# Substitutions at a Nanobody Interface with a Fungal DOMON Protein

## The target and its site

The target was a DOMON domain-containing protein from the mushroom genus *Mycena*; the chain studied may be one domain of it.

Target sequence: MTWQASGVLEQGCTLSTISNCFHMFLTSDPTSQLDTNHLDSPRQRDEFHFPQVSAGTPFTYTWKHYLYASTGTGSTWFHIMQAFGVSENGPLVTLDAEAGTLRIKDYVRGTGGASCGSVTCPTTNLANYHGTTTTHHLSGSFGPSGSLTYKVTNDAGSTIISYSVSGNMGAGAGYVKFGIYRQVFDGMTTANAVVGDWSS

The binder was a nanobody of 116 residues, numbered here sequentially along the chain.

Starting binder sequence: EVQLQASGGGLVQAGGSLRLSCAASRSISDFYEIGWYRQAPGKQRELVASITSDGEIDYPDSVKGRFAISRDNAENTVYLQMNSLKPEDTAVYYCNTITSSLQEFWGQGTQVTVSS

The two are predicted to dock like this:
């Protein structure tokens, strides 16, 4: 497990639902805590990275995420999870929080993540994700004949969003990132999350 | 457990001022972040002002220069001074805190109505 952070990423919390936990904080100042590698497209990032996986190698991950309800969203992208393609140097499938909606984006089956091929991209009200500990269940393999199975459950064990594909998951190797990673905009809130209890 | 009580809302003419108060049931020196938020009918809740434990204060451009957040640690109270009020500021205003133990609490809303 590695990380990439332009905001605050610190160990420890007192949430009873996440034992081995890390606090993620992004400032509401759109000129601060910027990822210095992307100053032409300003953004703030706190993400953990699972290890890179070769094409065809199966993975099974779980982790917990508590997104604070004070975390607001705009029309610009805000990534909670990325299944990231090495060859593509970009996301293949993401979970995004945009304009009060939690949504799946699929960059393999839709230009700019705008569609999910023959199915409608899953969405749910962001209020179903806020202010509760969620568990993310992500399995699959990368590569042209890969797969992805993704399910997010609330603290009662109910599924709040899910997505599955069989087939193309990029040209080669990939890795999974999770946390809070957003494009900045004027009027954005602070973002706070706690993550932890991951397994691979 | 933290209880937050927001008060000071009301009806005011455009150009007027109001001061909102958010009284906490325990020491506000125990917070990681405290803020004021507002929600107008049919809109998402938006940030109005925030202050962090290290004293960083932030405002969106829509209220910058007109609104000021402050705190009184001795009274466990956070204030929002709202000046030069506009009809667009009409909303329910909420206070929120994230404590040093990373628990989140919301106050009850207080209505602010700005008439033209």
């Amino acid at each position: 497990m590695t990380w990439q952070a332009s905001g605050v990423l610190e160990q420890g919390c007192t949430l009873s639902t996440i034992s081995n936990c890390f606090h993620m904080f992004l400032t509401s100042d759109p000129t601060s805590q910027l990822d210095t590698n992307h100053l032409d497209s300003p953004r703030q990032r706190d993400e953990f990275h699972f290890p890179q996986v070769s094409a065809g190698t199966p993975f099974t991950y779980t982790w917990k995420h508590y997104l604070y309800a004070s975390t607001g969203t705009g029309s610009t992208w805000f990534h909670i999870m990325q299944a990231f393609g090495v060859s593509e140097n970009g996301p293949l499938v993401t979970l995004d929080a945009e304009a009060g909606t939690l949504r799946i984006k699929d960059y393999v089956r839709g230009t700019g993540g705008a569609s999910c091929g023959s199915v409608t991209c899953p969405t749910t009200n962001l209020a179903n994700y806020h202010g509760t500990t969620t568990t993310h269940h992500l399995s699959g393999s990368f590569g042209p004949s890969g797969s992805l199975t993704y399910k997010v459950t609330n603290d009662a064990g109910s599924t709040i969003i899910s997505y599955s594909v069989s087939g193309n998951m990029g040209a080669g190797a990939g890795y999974v990132k999770f946390g809070i990673y957003r494009q900045v905009f004027d009027g954005m809130t602070t973002a706070n999350a706690v993550v932890g209890d991951w397994s691979s | 457990e933290v209880q937050l009580q927001a008060s000071g809302g009301g009806l005011v003419q455009a150009g007027g001022s109001l001061r909102l108060s958010c009284a906490a049931s325990r020491s506000i020196s125990d917070f990681y972040e405290i803020g004021w938020y507002r929600q107008a009918p049919g809109k998402q809740r938006e940030l109005v002002a925030s202050i962090t434990s290290d004293g960083e204060i932030d405002y969106p451009d829509s209220v910058k220069g007109r609104f000021a957040i402050s705190r009184d640690n001795a009274e466990n109270t956070v204030y929002l001074q709202m000046n030069s009020l506009k009809p667009e500021d009409t909303a329910v205003y909420y206070c929120n805190t994230i404590t040093s133990s990373l628990q989140e609490f919301w106050g009850q809303g207080t209505q602010v109505t700005v008439s033209s």

The modelled site combined strand residues such as the target's H23 and N192 with loop residues around C13 and T14, S28 and D29, and Y68 to S70. It was mostly polar, with aromatic and nonpolar patches. In the binder, Y32 and E33 of CDR1 faced H23, T190 and N192, while I98, S101, L102 and E104 of CDR3 covered Y68 to S70 and the C13–T14 loop. Framework residues Y37, L47 and W106 added contacts at the edge.

All structures and outcomes here were computed, not measured: each effect rests on how a structure prediction model scored the interface. Each mutant was built on the template, meaning the best design so far.

## D58->Y

The binder's D58, in CDR2, made only slight contact with the target's S28 and D29. The substitution replaced a small acid with a large aromatic residue.

D58->Y in the binder was expected to leave affinity for the target about intact, and the template stayed as it was. Y58 packed against D29 and P30 and hydrogen-bonded to D186, but the pose shifted: Y32 left H23, and E33 exchanged T190 for T27 and S28. The gains and losses may have offset each other.

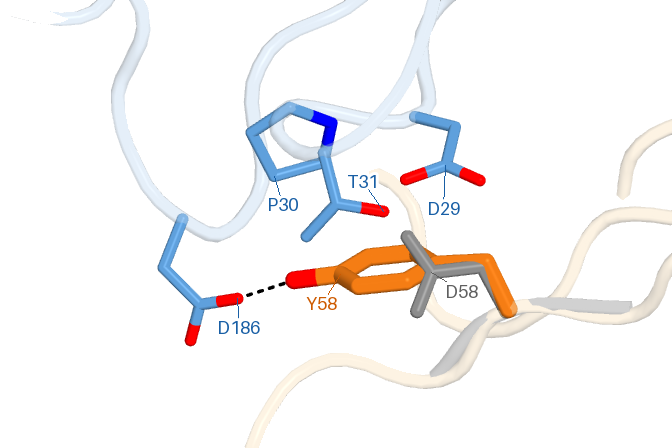
D58->Y, with the old side chain in gray, the new one in orange and target residues D29, P30, T31 and D186 in blue. Throughout, dashed lines are the polar contacts of just the one model drawn; the text counts only contacts that most of the models share.

## E33->I and I98->Y

The binder's E33, in CDR1, hydrogen-bonded to the target's T190 and N192. I98, in CDR3, packed against Y68 and N192. The mutant exchanged an acid for an aliphatic residue and an aliphatic residue for an aromatic one.

After both substitutions, the binder was predicted to hold on to the target far more loosely than the template did, so the template was kept. The modelled pose was too uncertain to show new contacts. Isoleucine cannot replace glutamate's side-chain hydrogen bonds, which may have contributed, but the two effects cannot be separated.

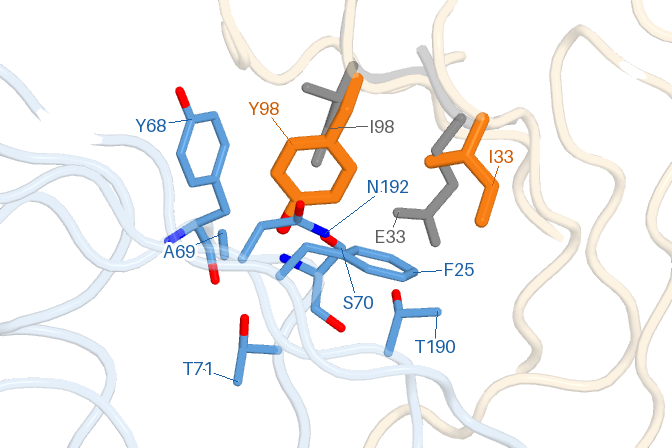
E33->I and I98->Y, shown near target residues F25, Y68, T190 and N192.

## E33->L and I57->T

Here E33, with the same bonds to T190 and N192, became leucine. I57, in CDR2, had no steady contact with the target and became threonine.

If one word had to sum up the predicted effect of this pair, it would be "worse", and the template did not change. No reliable contacts could be read from the model. Leucine, like isoleucine, lacks the polar groups to bond with T190 and N192, a likely part of the cost, though I57->T was not tested alone.

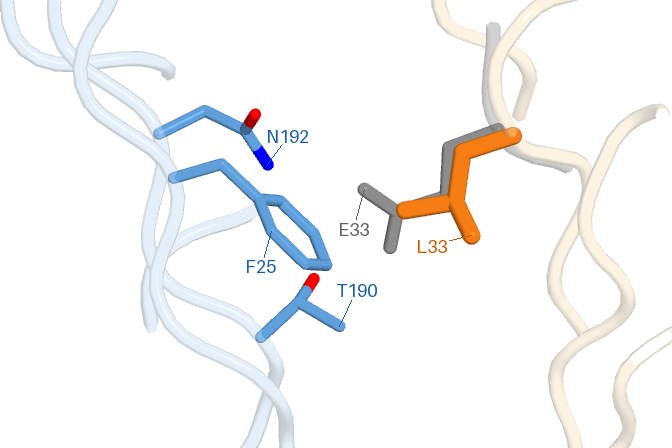
E33->L, shown with target residues F25, T190 and N192.

## D54->E

The binder's D54, in CDR2, had no steady contact with the target. Glutamate kept its negative charge and added length.

The D54->E mutant showed essentially unchanged predicted binding, and the template carried on. E54 found no steady contact either, which fits a position lying outside the interface.

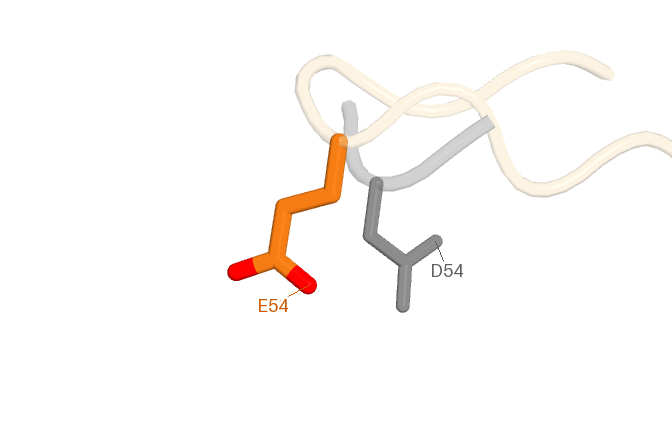
D54->E, where no target residue lies close enough to be drawn.

## S101->R

The binder's S101, in CDR3, packed against the target's T14 and hydrogen-bonded to it through its own backbone. Arginine put a long, positively charged side chain there.

S101->R in the binder was expected to lower affinity for the target, so the template remained. The model gave no dependable view of R101. A long charged side chain may simply have suited the space beside T14 poorly.

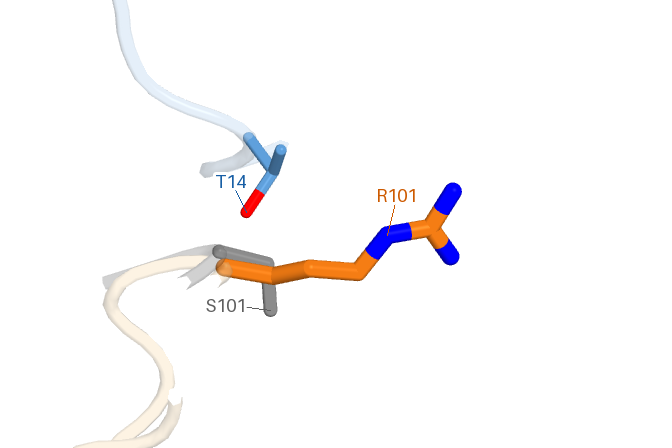
S101->R, shown beside target residue T14.

## L102->I

The binder's L102, in CDR3, packed against the target's C13 and H23, and its backbone hydrogen-bonded to Y68. Isoleucine is equally nonpolar and has the same number of atoms, but it branches closer to the backbone.

After L102->I, the binder was predicted to hold on to the target far more loosely than the template, which was retained. The new contacts could not be resolved with confidence. Since polarity barely changed, side-chain shape is the likelier reason.

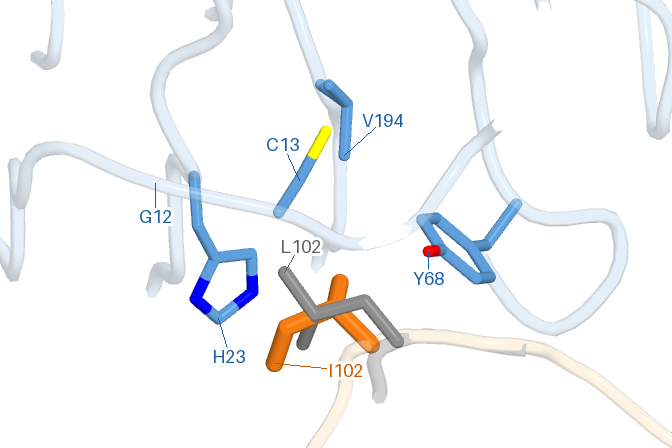
L102->I, shown with target residues C13, H23, Y68 and V194.

## E104->W

The binder's E104, in CDR3, packed against the target's Y68 and A69. Its side chain hydrogen-bonded to S70 and to the backbone of A69 and S70. Tryptophan replaced this acid with a bulky, largely nonpolar ring system.

If one word had to sum up the predicted effect of E104->W, it would be "worse", and by a wide margin; the template stood. The pose was not trustworthy enough to describe W104. Losing the carboxylate, and the several hydrogen bonds it supported, is a plausible cause.

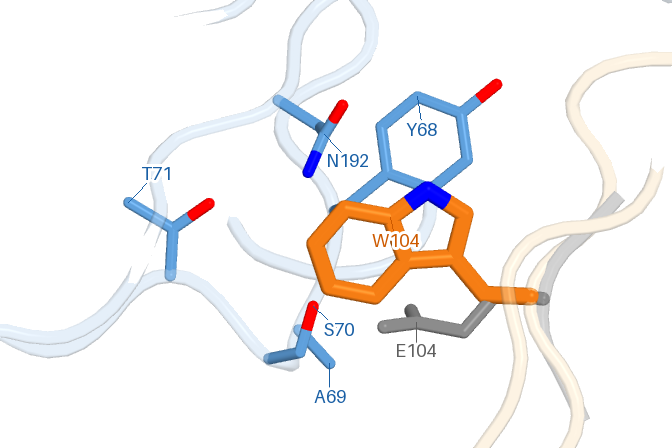
E104->W, shown near target residues Y68, A69, S70 and N192.

## D58->E and S101->Y

D58 still only grazed S28 and D29, and S101 still sat against T14. The mutant lengthened the acid at 58 and placed an aromatic ring at 101.

The D58->E, S101->Y mutant showed poorer predicted binding, and the template was unchanged. Its contacts remained unclear. Glutamate kept a negative charge near the target's D29, which may not have helped, but the share of each substitution is unknown.

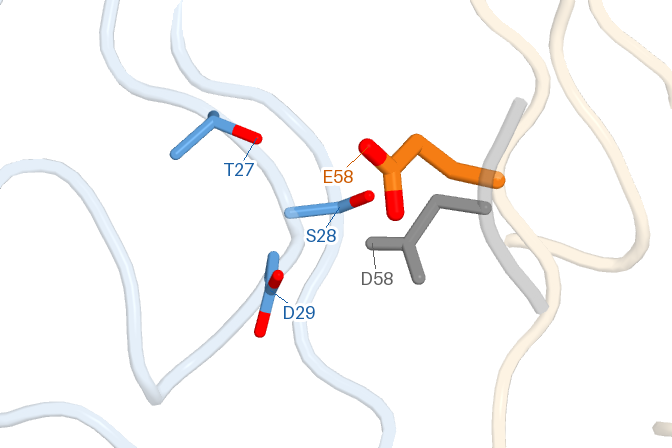
D58->E, shown with target residues T27, S28 and D29.

## D58->E and L102->N

The same D58->E was now paired with L102->N, which put a polar amide where leucine had packed against C13 and H23.

D58->E with L102->N in the binder was expected to lower affinity for the target greatly, and the template was not replaced. No firm contacts emerged. Asparagine is a poor substitute for leucine in a nonpolar contact, a likely contributor alongside whatever D58->E did.

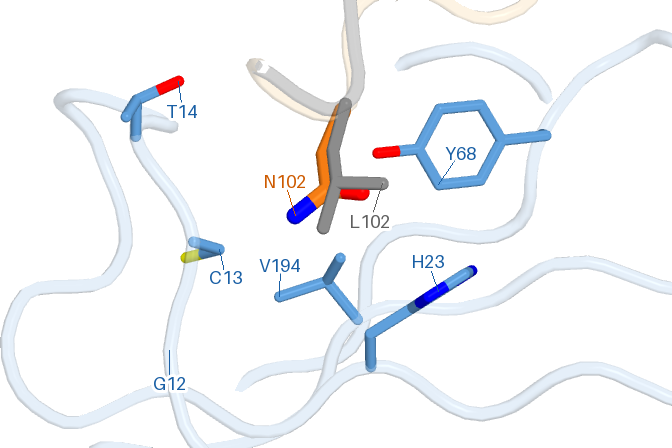
L102->N, shown with target residues C13, H23, Y68 and V194.

## S50->I and L102->P

The binder's S50, in CDR2, touched the target's S28 and T190 only lightly, while L102 kept its place against C13 and H23. The mutant introduced isoleucine at 50 and proline at 102.

After these substitutions, the binder was predicted to hold on to the target far more loosely than the template, which stayed in place. The model left the new contacts unsettled. Proline is smaller than leucine and restricts the backbone, so it may have disturbed this part of CDR3; S50->I was not isolated.

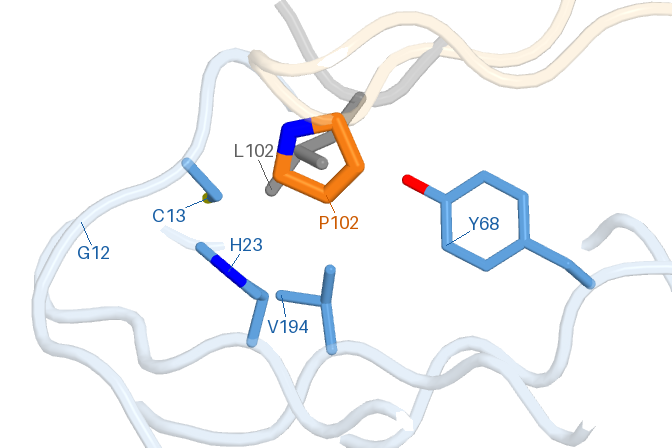
L102->P, shown with target residues C13, H23, Y68 and V194.

## Y32->F

The binder's Y32, in CDR1, packed against the target's H23. Phenylalanine kept the ring but removed the hydroxyl group.

If one word had to sum up the predicted effect of Y32->F, it would be "better", and this mutant became the new template. F32 still packed against H23 and now also against F25. A less polar ring probably suited these aromatic neighbors.

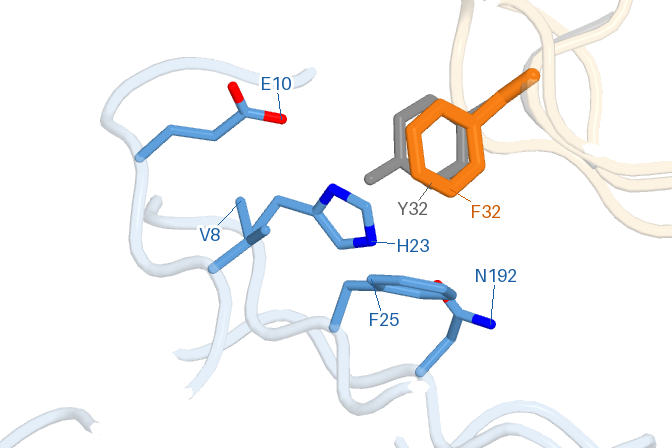
Y32->F, shown with target residues H23, F25 and N192.

## T52->I and D58->I

In the new template, T52 of CDR2 lay at the margin of the target's F25. D58 hydrogen-bonded to T27 but sat near D29, which carries the same charge. Both became isoleucine.

The T52->I, D58->I mutant showed roughly unchanged predicted binding, so the Y32->F template was kept. I52 packed against T190, and I58 against S28 and T190. The pose shifted, and E33 no longer packed against T190. New nonpolar contacts may have done no more than repay the lost hydrogen bond.

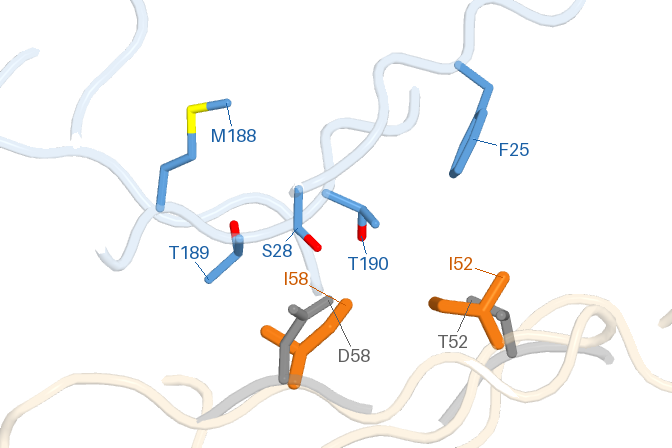
T52->I and D58->I, shown with target residues F25, S28, M188 and T190.

## D58->F and S101->L

D58 again started with its bond to T27 and its unfavorable proximity to D29; S101 packed against T14 and bonded to it through its backbone. The mutant placed a nonpolar ring at 58 and a nonpolar aliphatic chain at 101.

D58->F with S101->L in the binder was expected to raise affinity for the target by a large margin, and the pair was carried forward as the new template. F58 packed against M188 and T189, while L101 kept both the packing and the backbone bond to T14. The pose also shifted, bringing E56 against T27 and Y37 against A69. Contact between F58 and the nonpolar M188 is a reasonable explanation, but the pair was never split.

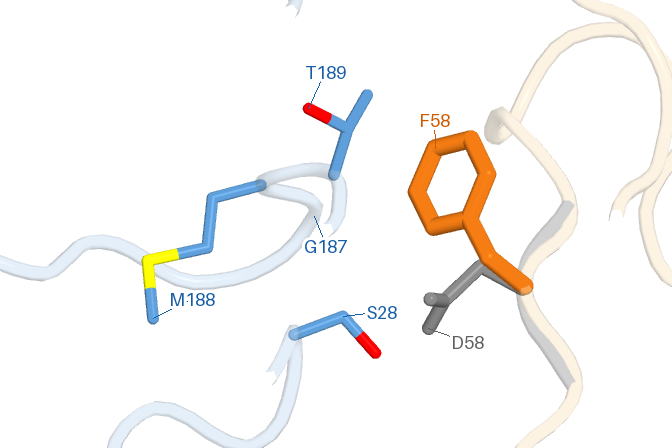
D58->F, shown with target residues S28, G187, M188 and T189.

## I98->V and L101->F

In this template, I98 packed against Y68 and N192, and L101 against T14. Valine shortened the first side chain; phenylalanine made the second an aromatic ring.

After I98->V and L101->F, the binder was predicted to hold on to the target far more loosely than the template, which was kept. New contacts could not be assigned. A smaller residue at 98 and a rigid ring at 101 may each have fitted less well, but nothing here separates them.

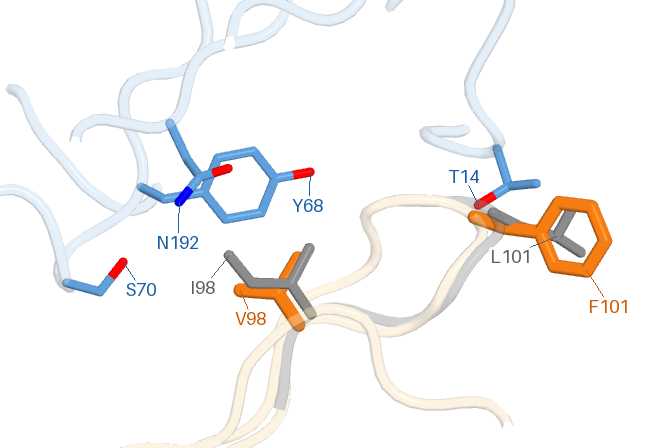
I98->V and L101->F, shown with target residues T14, Y68, S70 and N192.

## E33->Q and F58->N

E33 hydrogen-bonded to T190 and N192, and F58 packed against M188 and T189. Glutamine removed the charge at 33, and asparagine replaced the ring at 58 with a small polar group.

If one word had to sum up the predicted effect of this pair, it would be "worse", again by a wide margin, and the template held. Q33 kept a bond to T190 but not to N192. N58 bonded to S28 and packed against D29, leaving M188. The lost nonpolar contact probably mattered, though E33->Q may also have contributed.

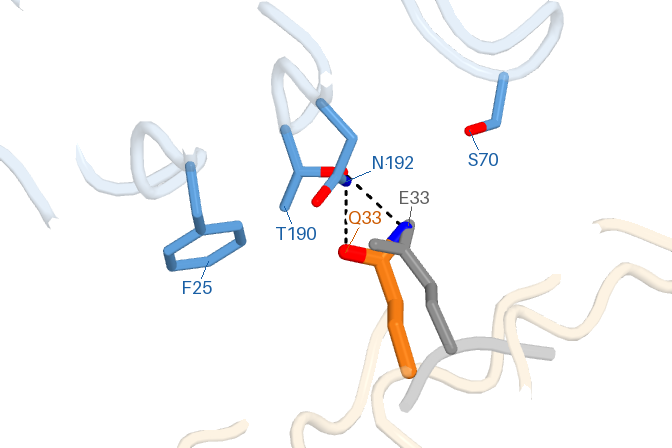
E33->Q, shown with target residues F25, S70, T190 and N192.

## E56->Y and F58->Q

The binder's E56, in CDR2, hydrogen-bonded to T27 and S28, including the backbone of S28, and packed against T27. F58 still covered M188 and T189. The mutant put an aromatic residue at 56 and a polar amide at 58.

The E56->Y, F58->Q mutant showed much poorer predicted binding, and the template was not displaced. Y56 packed against D29 instead, and Q58 against S28. The interface had lost both the E56 hydrogen bonds and the F58 packing, either of which could account for the drop.

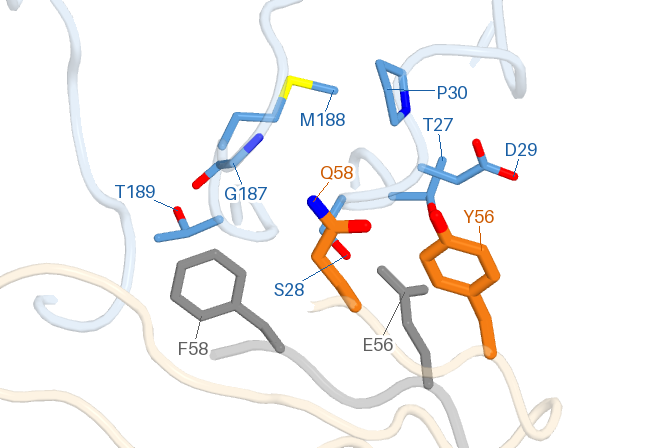
E56->Y and F58->Q, shown with target residues T27, S28, D29, M188 and T189.

## The best design

The best design overall was the template carrying Y32->F, D58->F and S101->L, predicted to bind far better than the starting nanobody. Confidence in its modelled interface was moderate.

Final binder sequence: EVQLQASGGGLVQAGGSLRLSCAASRSISDFFEIGWYRQAPGKQRELVASITSDGEIFYPDSVKGRFAISRDNAENTVYLQMNSLKPEDTAVYYCNTITSLLQEFWGQGTQVTVSS

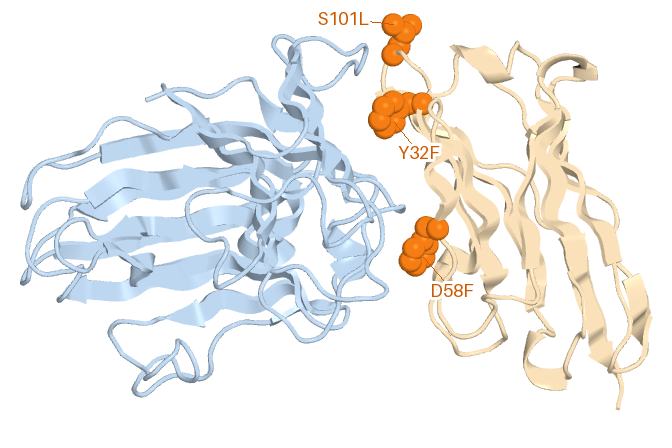
The whole final complex, with the target in pale blue, the binder in pale orange, and the changed side chains F32, F58 and L101 as orange spheres.

## What this target wants from a binder

The predictions favored a nonpolar aromatic ring at binder position 32, against the target's H23 and F25; this was the clearest gain, because Y32->F was tested alone. They also favored leucine at 102, against C13 and H23, where even isoleucine was costly, and glutamate at 104, where tryptophan forfeited polar contacts with the Y68–S70 loop.

Position 58 appeared to want a large nonpolar ring reaching M188 and T189. Tyrosine and isoleucine, which settled elsewhere, brought no clear gain, and the polar replacements came with losses. Leucine at 101 accompanied the large improvement, whereas arginine alone, and tyrosine or phenylalanine in pairs, accompanied declines. Because F58 and L101 arrived together, their separate worth remains open.

Glutamate at 33 and 56 is best kept for its hydrogen bonds to T190 and N192, and to T27 and S28, though neither position was tested alone. The same caution applies to isoleucine at 98. Position 54 seemed indifferent to a longer acid. Overall, the predictions favored nonpolar side chains against H23, F25 and M188, acids where they can bond to the polar loops, and no added charge beside T14.